Substitutions in an antibody Fv directed at a NifU family protein

The antibody covers a mostly helical surface of its target, a NifU family protein from Saprospirales, together with an adjoining loop. Methionines and other uncharged residues lie at the middle of this patch, with charged side chains around its rim.

Target sequence (possibly one domain of the protein): MSTAEKNDLLQKIDTALNDVRPHLKVDGGNVEVVDITDDNIVKIKWVGTCVNCNMSEMTMRAGIEQTLRNKIPEIQSVEAINGLTIQNHP

Starting Fv, heavy chain (HC) and light chain (LC): VH: EVQLQESGPGLVKPSQSLSLTCTVTGYSITSDSFWNWLRQLPGNKLEWMGYISYNGSTKYNPSLKRRISITRDTSKNQFFLQLNSVTTEDTATYYCARVDLSLFGAMGYWGQGTSVTVSS VL: DIQMTQTTSSLSASLGDRVTISCRASQDIYKFLNWYQQKPDGTVKLLIYYASNLQSGVPSRFSGSGSGTDYSLTISNLDQDDIATYFCQQSLRNPLTFGGGTKLEIK

The two are predicted to dock like this:
Amino acid sequence: MSTAEKNDLLQKIDTALNDVRPHLKVDGGNVEVVDITDDNIVKIKWVGTCVNCNMSEMTMRAGIEQTLRNKIPEIQSVEAINGLTIQNHP
Amino acid sequence: EVQLQESGPGLVKPSQSLSLTCTVTGYSITSDSFWNWLRQLPGNKLEWMGYISYNGSTKYNPSLKRRISITRDTSKNQFFLQLNSVTTEDTATYYCARVDLSLFGAMGYWGQGTSVTVSS
Amino acid sequence: DIQMTQTTSSLSASLGDRVTISCRASQDIYKFLNWYQQKPDGTVKLLIYYASNLQSGVPSRFSGSGSGTDYSLTISNLDQDDIATYFCQQSLRNPLTFGGGTKLEIK
């Protein structure tokens, strides 16, 4: 896809992520979109400082993927490049 | 469709290790999803034990962290539970389950369960 | 840990009845609440995910509702096939935790 199409899609993805950010912010966390591949795989990064890091990454990733695919049906899947809590996640 | 089936010994002696296998058919354990172990203790007490993810990362219930290990063999499409130093309090029905990412982290597919007794 | 409480451990009802099973979380779980059915033979099926979404293949007479700490499962037009134990489960925080179950019997 073109650079302009990719940038538009990344912005649309970032806006869609606002539906899930309130859940992450309960513990001081957040999420950023990093990239989307030519195969429509969204790459995300968990960000923020989590003092009590017991949020279920399994659940949050599932919620993000479902939210994004509902709003942007061409998205194939979502992958995280890091753990939900970098310091405390095994 | 997707099926999960637990297998392993039904009887384990105290202080030994419990080892169970979950065999998955109809879906690759490396595609996506989180592959969970649970157990049901006496009194309807369901306990989440932990998972191994599609990319091999693990997460364990802190109550079991020093005793539990979850591993996989991707060539056989299987994942495994090992619970060390068992006592009679580990007597339970053990389940494996798949979290379907389209279900907001819910466990959409369960094995049939396997009974394990810890006894001398 | 988030404690999940089902105060009713056993419930008896008649065919055709409407029953409601309650579940309370020890803290806000933001609708990350699932309902499972365990048949007498031990088999477990997902009924409801994310508080109110019906799993594929589950009859529409099952419904879920709630928010915050208080959630419920409603079974309308009770059928013989509904004899089971019903568990709620929160998926927001590790460790994932279950309620104690509500056993449904048909009288």
């Amino acid at each position: 896809m073109s650079t302009a199409e990719k940038n538009d899609l990344l912005q649309k993805i970032d806006t869609a992520l606002n539906d899930v950010r309130p859940h992450l912010k309960v513990d001081g966390g957040n999420v950023e979109v990093v990239d989307i591949t030519d195969d429509n795989i969204v790459k995300i990064k968990w960000v923020g400082t989590c003092v009590n890091c017991n949020m279920s990454e399994m659940t949050m990733r599932a919620g993000i993927e479902q939210t994004l695919r509902n709003k942007i049906p061409e998205i194939q899947s979502v992958e995280a490049i890091n753990g939900l809590t970098i310091q405390n996640h095994p | 469709e997707v099926q999960l089936q637990e297998s392993g010994p039904g009887l384990v002696k105290p202080s030994q290790s419990l080892s169970l296998t979950c065999t998955v058919t109809g879906y690759s354990i490396t595609s996506d999803s989180f592959w969970n172990w649970l157990r049901q203790l006496p009194g309807n007490k369901l306990e989440w034990m932990g998972y191994i993810s599609y990319n091999g990362s693990t997460k364990y219930n802190p109550s079991l962290k020093r005793r539990i290990s979850i591993t996989r063999d991707t060539s056989k499409n299987q994942f495994f539970l090992q619970l060390n130093s068992v006592t009679t309090e580990d007597t339970a029905t053990y389940y494996c389950a798949r979290v379907d990412l389209s279900l907001f982290g819910a466990m959409g597919y369960w094995g049939q369960g396997t009974s394990v007794t810890v006894s001398s | 840990d988030i404690q999940m409480t089902q105060t009713t451990s056993s419930l008896s009802a008649s065919l055709g009845d409407r029953v409601t099973i309650s579940c309370r979380a020890s803290q806000d779980i933001y609708k990350f609440l699932n309902w499972y059915q365990q048949k007498p033979d031990g088999t477990v099926k997902l009924l409801i995910y994310y508080a109110s979404n019906l799993q594929s293949g589950v009859p529409s007479r099952f419904s879920g509702s709630g928010s915050g700490t208080d959630y419920s499962l409603t079974i309308s037009n009770l059928d013989q096939d509904d004899i089971a134990t019903y568990f709620c489960q929160q998926s927001l925080r590790n460790p994932l935790t279950f309620g104690g179950g509500t056993k449904l019997e048909i009288k």

Numbering runs sequentially along each chain and follows no antibody scheme. Antibody residues are marked HC or LC, and all others belong to the target. At the start, the HC loops meet Met58 and the helix from Arg61 to Gln66, while the LC loops meet His23, Val26, Asp27, Thr59, Met60 and the Asn54 to Ser56 loop. Each design is compared with the parent, the best design up to that point. All structures and binding effects here are computed, and only experiment could confirm them.

1. The variant with HC N36K, Y51I and K59A plus LC Y30N is predicted to be a severely compromised binder. In the parent, HC Tyr51 rests against Met58, HC Asn36 grazes the same methionine, HC Lys59 has no steady partner, and LC Tyr30 lies against Val26. The variant cannot be placed reliably on the target, so the loss is not traceable to any one substitution.

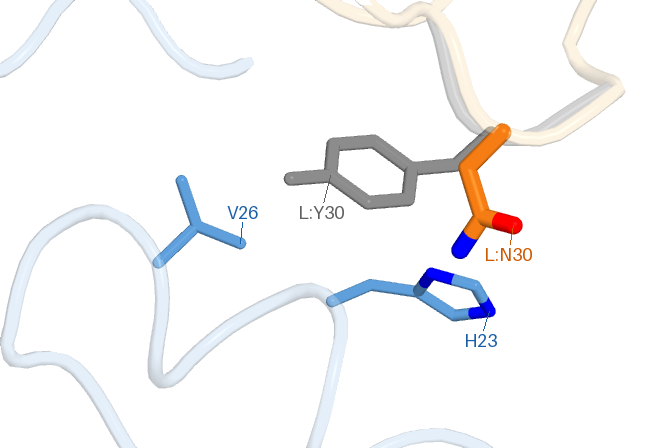
LC Y30N, overlaid on the parent's pose, is shown near His23 and Val26, with the old side chain gray, the new one orange and target residues blue. In every panel, a dashed line is a polar contact in that particular model; the text goes by what most predictions agree on, which may be fewer bonds.

2. For LC Y30R alone, the likely result is a loss in predicted affinity. The aromatic ring that meets Val26 in CDR-L1 gives way to a flexible, positively charged chain. Asp27 is nearby, but the model settles on no dependable pose, leaving no evidence of a compensating salt bridge.

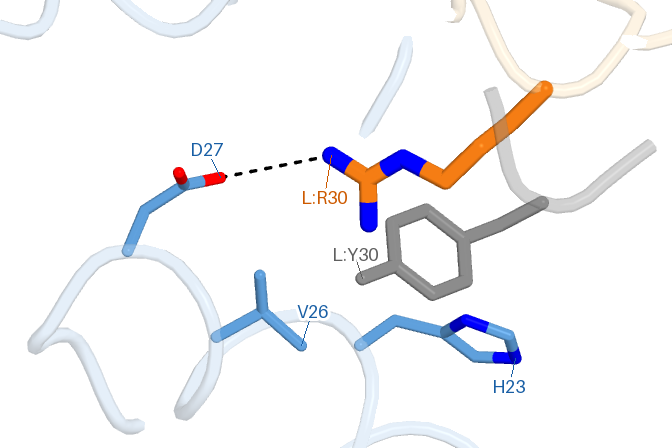
LC Y30R is shown with His23, Val26 and Asp27.

3. With HC S102R and LC Y30A, the Fv is expected to rank below the parent as a binder. HC Ser102 in CDR-H3 only brushes Gln66, and arginine adds length and charge there. Alanine removes the ring beside Val26. The resulting complex is too uncertain to show which change matters.

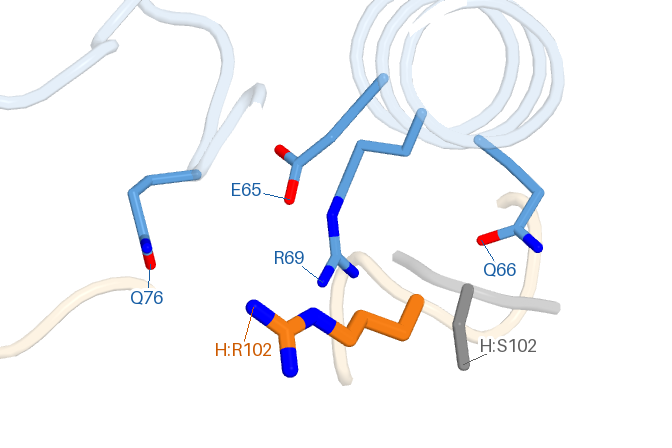
HC S102R is shown with Glu65, Gln66, Arg69 and Gln76.

4. The computed binding verdict for LC L92F is a loss. In CDR-L3, LC Leu92 nestles against Met55 while its backbone forms a hydrogen bond with that of Ser56. Phenylalanine is also hydrophobic, but its larger, rigid ring may fit this spot poorly. No reliable pose is available to check that inference.

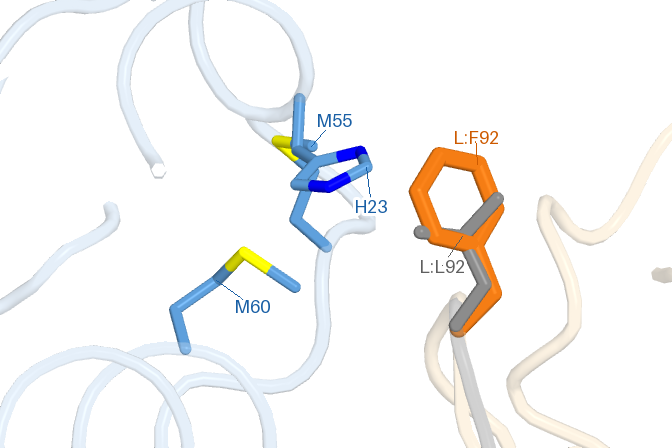
LC L92F is shown with His23, Met55 and Met60.

5. Variant HC K59Y behaves in the model as a weaker binder. HC Lys59, in CDR-H2, has no persistent contact with the target, and the tyrosine variant has no well-defined pose. The contacts do not explain this result.

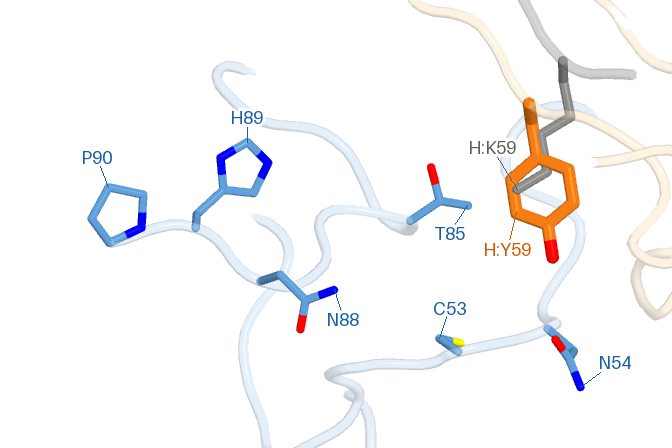
HC K59Y is shown with Cys53, Asn54, Thr85, Asn88, His89 and Pro90.

6. For HC N36F with HC S102R, the prediction points to a large loss in affinity. Two small polar residues, lightly touching Met58 and Gln66 respectively, become much bulkier. The Fv no longer docks convincingly, and the result speaks only to this pair of substitutions in this parent.

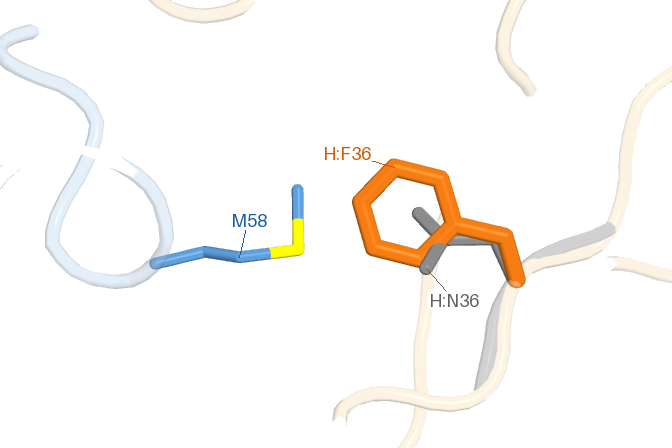
HC N36F, overlaid on the parent's pose, is shown beside Met58.

7. With LC L92N, predicted binding falls below that of the parent. Asparagine is close to leucine in size, but puts a polar amide where hydrocarbon meets Met55. The pose is again uncertain. Taken with design 4, this suggests that the position depends on both the shape and the nonpolar character of leucine.

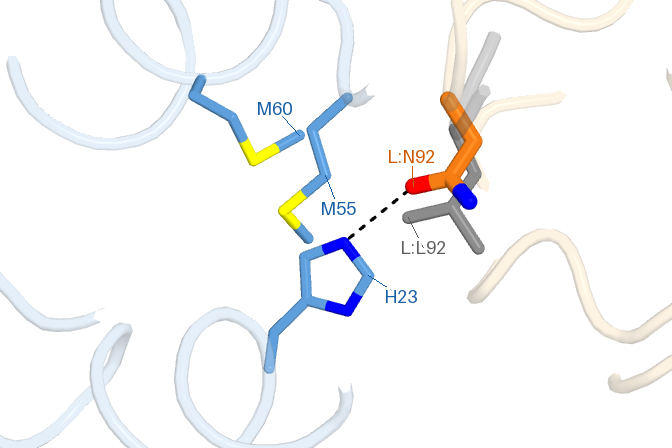
LC L92N is shown with His23, Met55 and Met60.

8. The binding prediction for HC Y51F is a large loss. The substitution removes only the hydroxyl from the CDR-H2 ring that rests against Met58, yet no trustworthy pose remains. The hydroxyl may help organize the antibody's own binding surface, but the contacts with the target do not account for so large an effect.

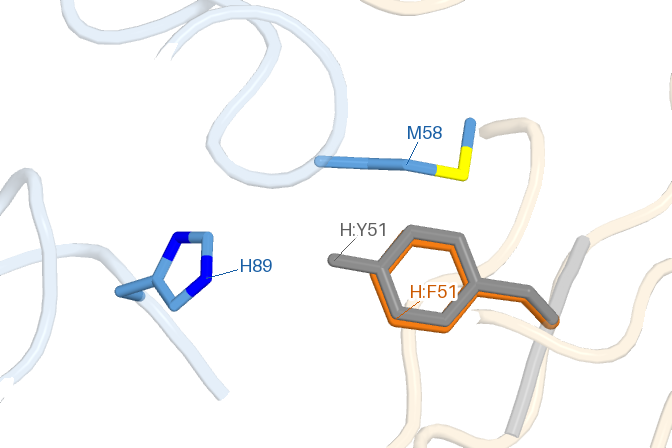
HC Y51F, overlaid on the parent's pose, is shown with Met58 and His89.

9. The variant combining HC S102R with LC Y30A, S91N and L96Y is modelled as an improved binder. LC Leu96 only skims Ser56 and Met58, whereas tyrosine presses against both and forms a hydrogen bond with Ser56. LC Asn91 keeps the backbone hydrogen bond to Thr59 and adds another to the same residue. LC Ala30 gives up Val26 for a faint contact with His23, and HC Arg102 sits near the like charge of Arg69.

Design 3 carries the same HC S102R and LC Y30A, so the reversal comes from adding the two CDR-L3 substitutions, whose separate shares are unknown. They plausibly supply a closer fit and polar partners along the Ser56 to Thr59 stretch. All four substitutions pass into the new parent.

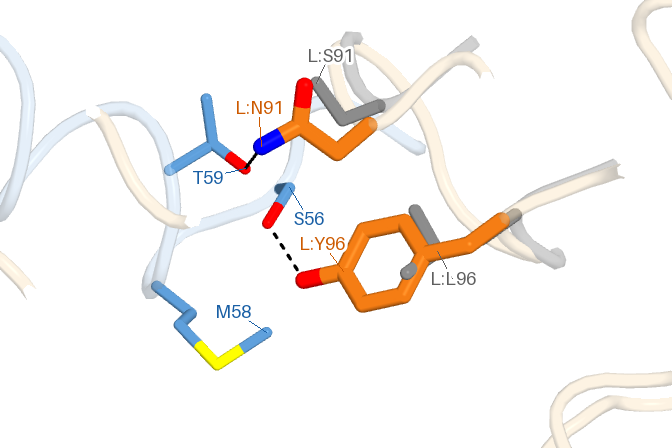
LC L96Y and S91N are shown with Ser56, Met58 and Thr59.

10. For HC N36I, the expected effect is a steep drop in affinity. A hydrophobic residue might seem a natural neighbor for Met58, which HC Asn36 scarcely reaches, but the variant has no credible pose. Isoleucine branches close to the backbone and may be the wrong shape for this site.

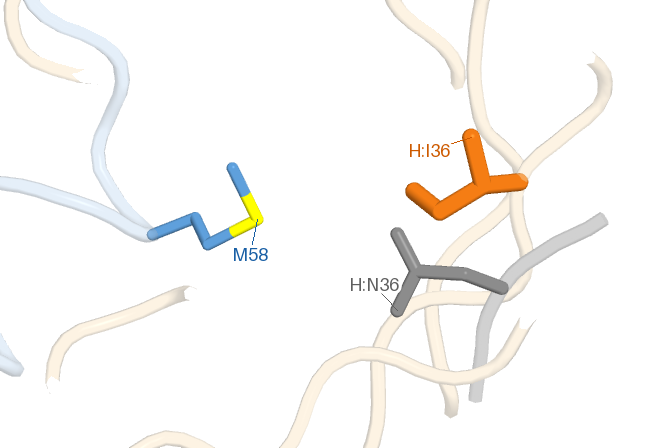
HC N36I is shown beside Met58.

11. With HC L101I and F104G, the Fv likely ranks below the parent in predicted binding. HC Ile101 retains the contact with Ala62 and also reaches Arg61. Glycine, however, removes the ring lying over Gly63 and Gln66, leaving only glancing contact with Ala62 and Gln66.

The rest of the interface shifts as well. HC Asp32 gains a salt bridge with Arg61, and HC Phe34 and HC Tyr54 engage Glu57. Meanwhile LC Phe32 leaves Met60, LC Asn91 loses its added bond to Thr59, and LC Leu92 loses its backbone bond to Ser56. The new contacts apparently do not repay these losses, though neither substitution is tested alone.

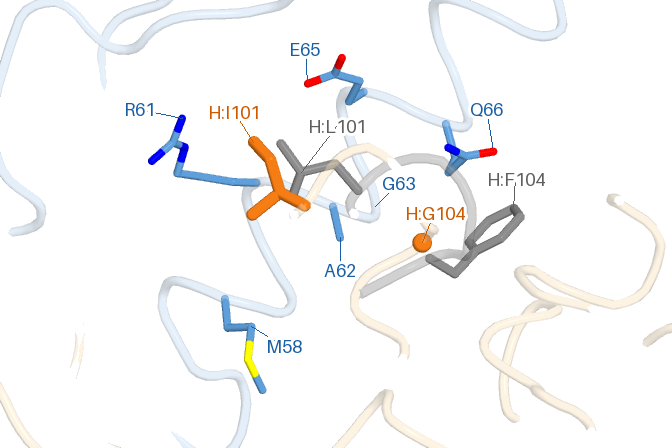
HC L101I and F104G are shown with Met58, Arg61, Ala62, Gly63, Glu65 and Gln66.

12. The computed call for HC D32N with N36R is a large loss of binding. HC Asp32, in CDR-H1, has no steady partner in this parent, so neutralizing it removes no evident contact. Arginine brings a long, charged chain next to the nonpolar Met58, which may be costly, but the pose is too doubtful to separate the two effects.

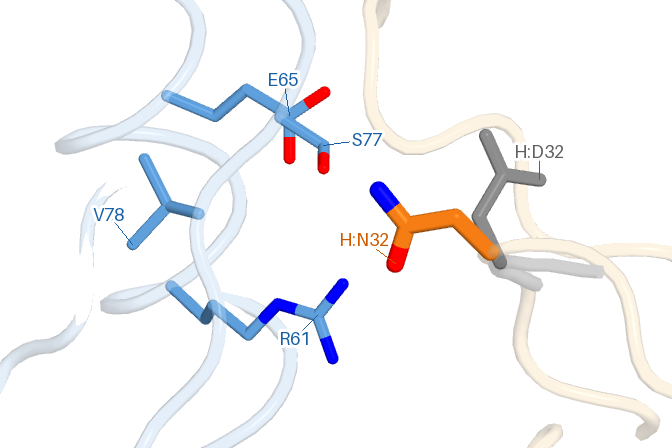
HC D32N, overlaid on the parent's pose, is shown with Arg61, Glu65, Ser77 and Val78.

13. The variant with HC N36D and F104L is predicted to be a much poorer binder. Aspartate places a negative charge near Met58, and leucine replaces the flat ring over Gly63 and Gln66 with a smaller, branched group. Either could hurt, and no reliable complex emerges to distinguish them.

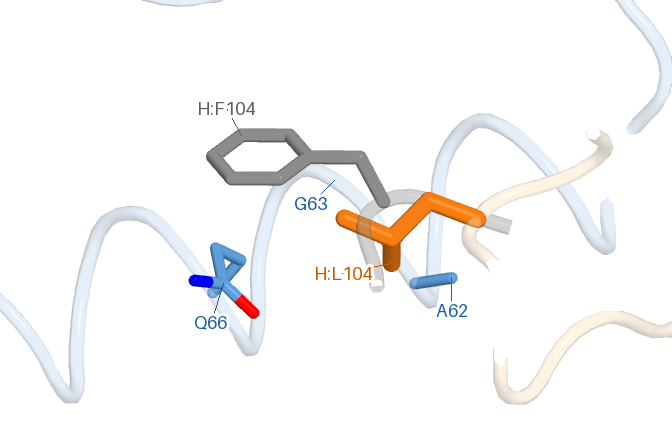
HC F104L is shown with Ala62, Gly63 and Gln66.

14. For HC Y51D, the model indicates a large loss in affinity. A short carboxylate replaces the ring beside Met58, and the Fv finds no convincing pose. Since isoleucine in design 1 and phenylalanine in design 8 also accompany large losses, the position may need the whole tyrosine, ring and hydroxyl together.

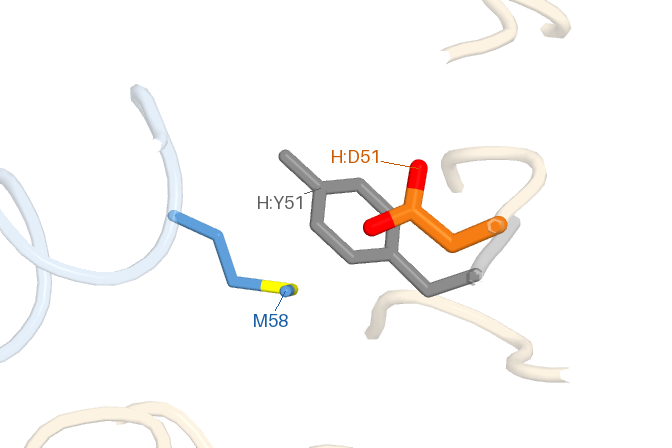
HC Y51D is shown beside Met58.

15. With HC F104Y and LC I29V, the Fv is expected to rank above the parent as a binder. HC Tyr104 preserves the ring's contact with Gly63 and Gln66, and its hydroxyl allows a new hydrogen bond to Asn70. LC residue 29 has no steady target contact as either isoleucine or valine, and elsewhere LC Phe32 loses touch with Met60. The new bond is the likeliest source of the gain, although an indirect effect of the valine cannot be excluded. Both substitutions are carried into the new parent.

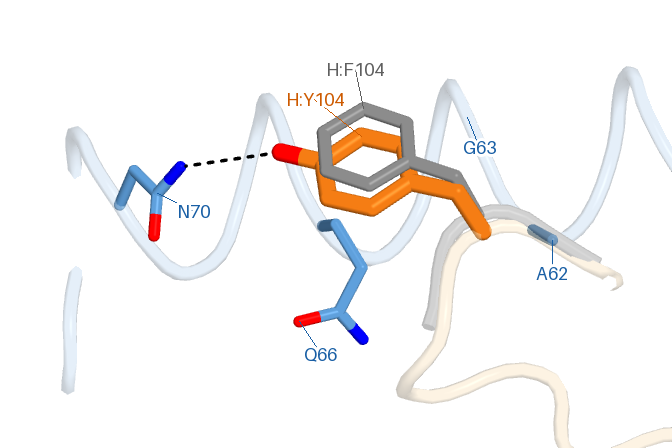
HC F104Y is shown with Ala62, Gly63, Gln66 and Asn70.

16. The predicted binding outcome for HC V99I with Y104P is a loss. HC Ile99 meets Met58 just as valine does. Proline contacts Ala62 and Gly63 but gives up Gln66 and the hydrogen bond to Asn70.

Around them, HC Arg102 gains a salt bridge with Glu65, HC Leu101 trades its Ala62 contact for a backbone hydrogen bond to Arg61, and LC Phe32 regains Met60. Hydrogen bonds from HC Tyr54 to Arg61 and from LC Asn91 to Thr59 disappear. Designs 11, 13 and 16 all lose the aromatic ring at HC 104, which suggests that it matters, though each includes a second substitution.

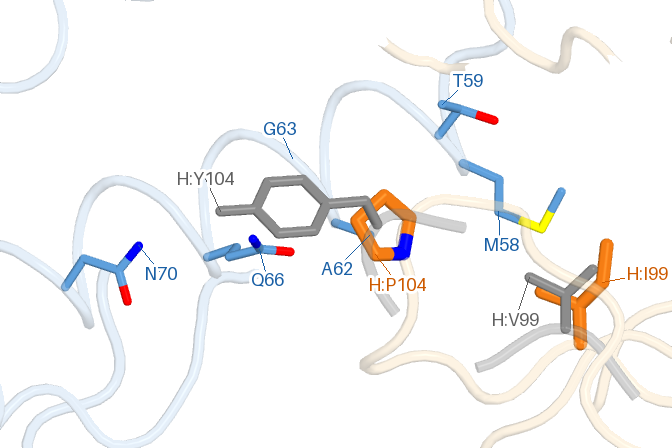
HC Y104P and V99I are shown with Met58, Thr59, Ala62, Gly63, Gln66 and Asn70.

17. Variant HC N36F behaves in the model as an improved binder and is kept. HC Asn36 has no steady contact in this parent, while phenylalanine reaches Met58 and lies against it. Aromatic rings pair well with the polarizable sulfur and methyl group of methionine, a plausible basis for the gain.

The same substitution, with HC Arg102 also present, accompanies a large predicted loss in design 6. The present variant differs from that one by the LC substitutions and HC F104Y, so the benefit depends on its surroundings. Perhaps the ring fits only once neighbors such as LC Tyr96 have reshaped the site around Met58.

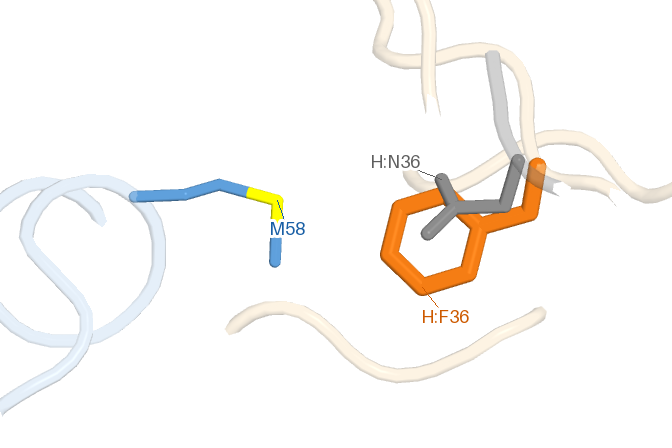
HC N36F is shown beside Met58.

Design 17 is the best overall. It has a confidently modelled interface and is predicted to bind far better than the starting Fv. It carries HC N36F, S102R and F104Y together with LC I29V, Y30A, S91N and L96Y.

Final sequence: VH: EVQLQESGPGLVKPSQSLSLTCTVTGYSITSDSFWFWLRQLPGNKLEWMGYISYNGSTKYNPSLKRRISITRDTSKNQFFLQLNSVTTEDTATYYCARVDLRLYGAMGYWGQGTSVTVSS VL: DIQMTQTTSSLSASLGDRVTISCRASQDVAKFLNWYQQKPDGTVKLLIYYASNLQSGVPSRFSGSGSGTDYSLTISNLDQDDIATYFCQQNLRNPYTFGGGTKLEIK

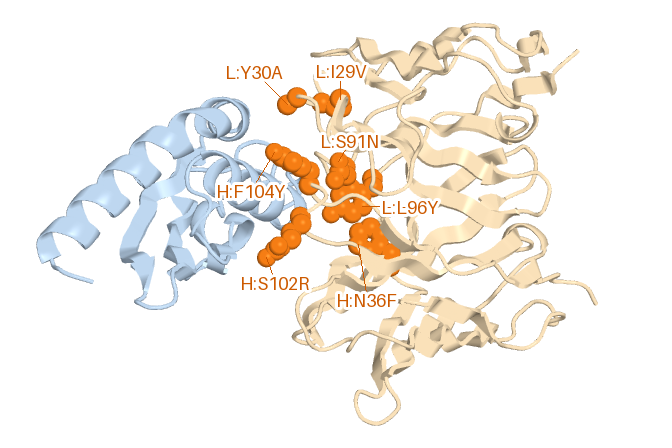
The whole final complex is shown with the target pale blue, the Fv pale orange and the side chains that differ from the start as orange spheres.

The predictions favor a binder that surrounds Met58 with aromatic and aliphatic side chains, here HC Phe34, HC Phe36, HC Val99 and LC Tyr96. They also favor a CDR-L3 that follows the target's loop closely. LC Leu92 covers Met55, LC Arg93 pairs with Asp27 and bonds to Asn54, and LC Tyr96 bonds to Ser56, while the backbones of LC Asn91, LC Leu92 and LC Asn94 hold Thr59, Ser56 and Asn54 respectively. Along the helix, the preferred residue at HC 104 is tyrosine, with its ring over Gly63 and Gln66 and its hydroxyl able to reach Asn70. HC Leu101 covers Arg61 and Ala62, and HC Tyr54 bonds to Arg61.

The predictions weigh against charged residues or isoleucine at HC 36, phenylalanine or asparagine at LC 92, and loss of the ring at HC 104. They also favor keeping HC Lys59 and HC Tyr51, although neither is among the final contacts. HC Arg102 and LC Ala30 are tolerated without being shown to help, and phenylalanine at HC 36 is favored only in the company of the other retained substitutions.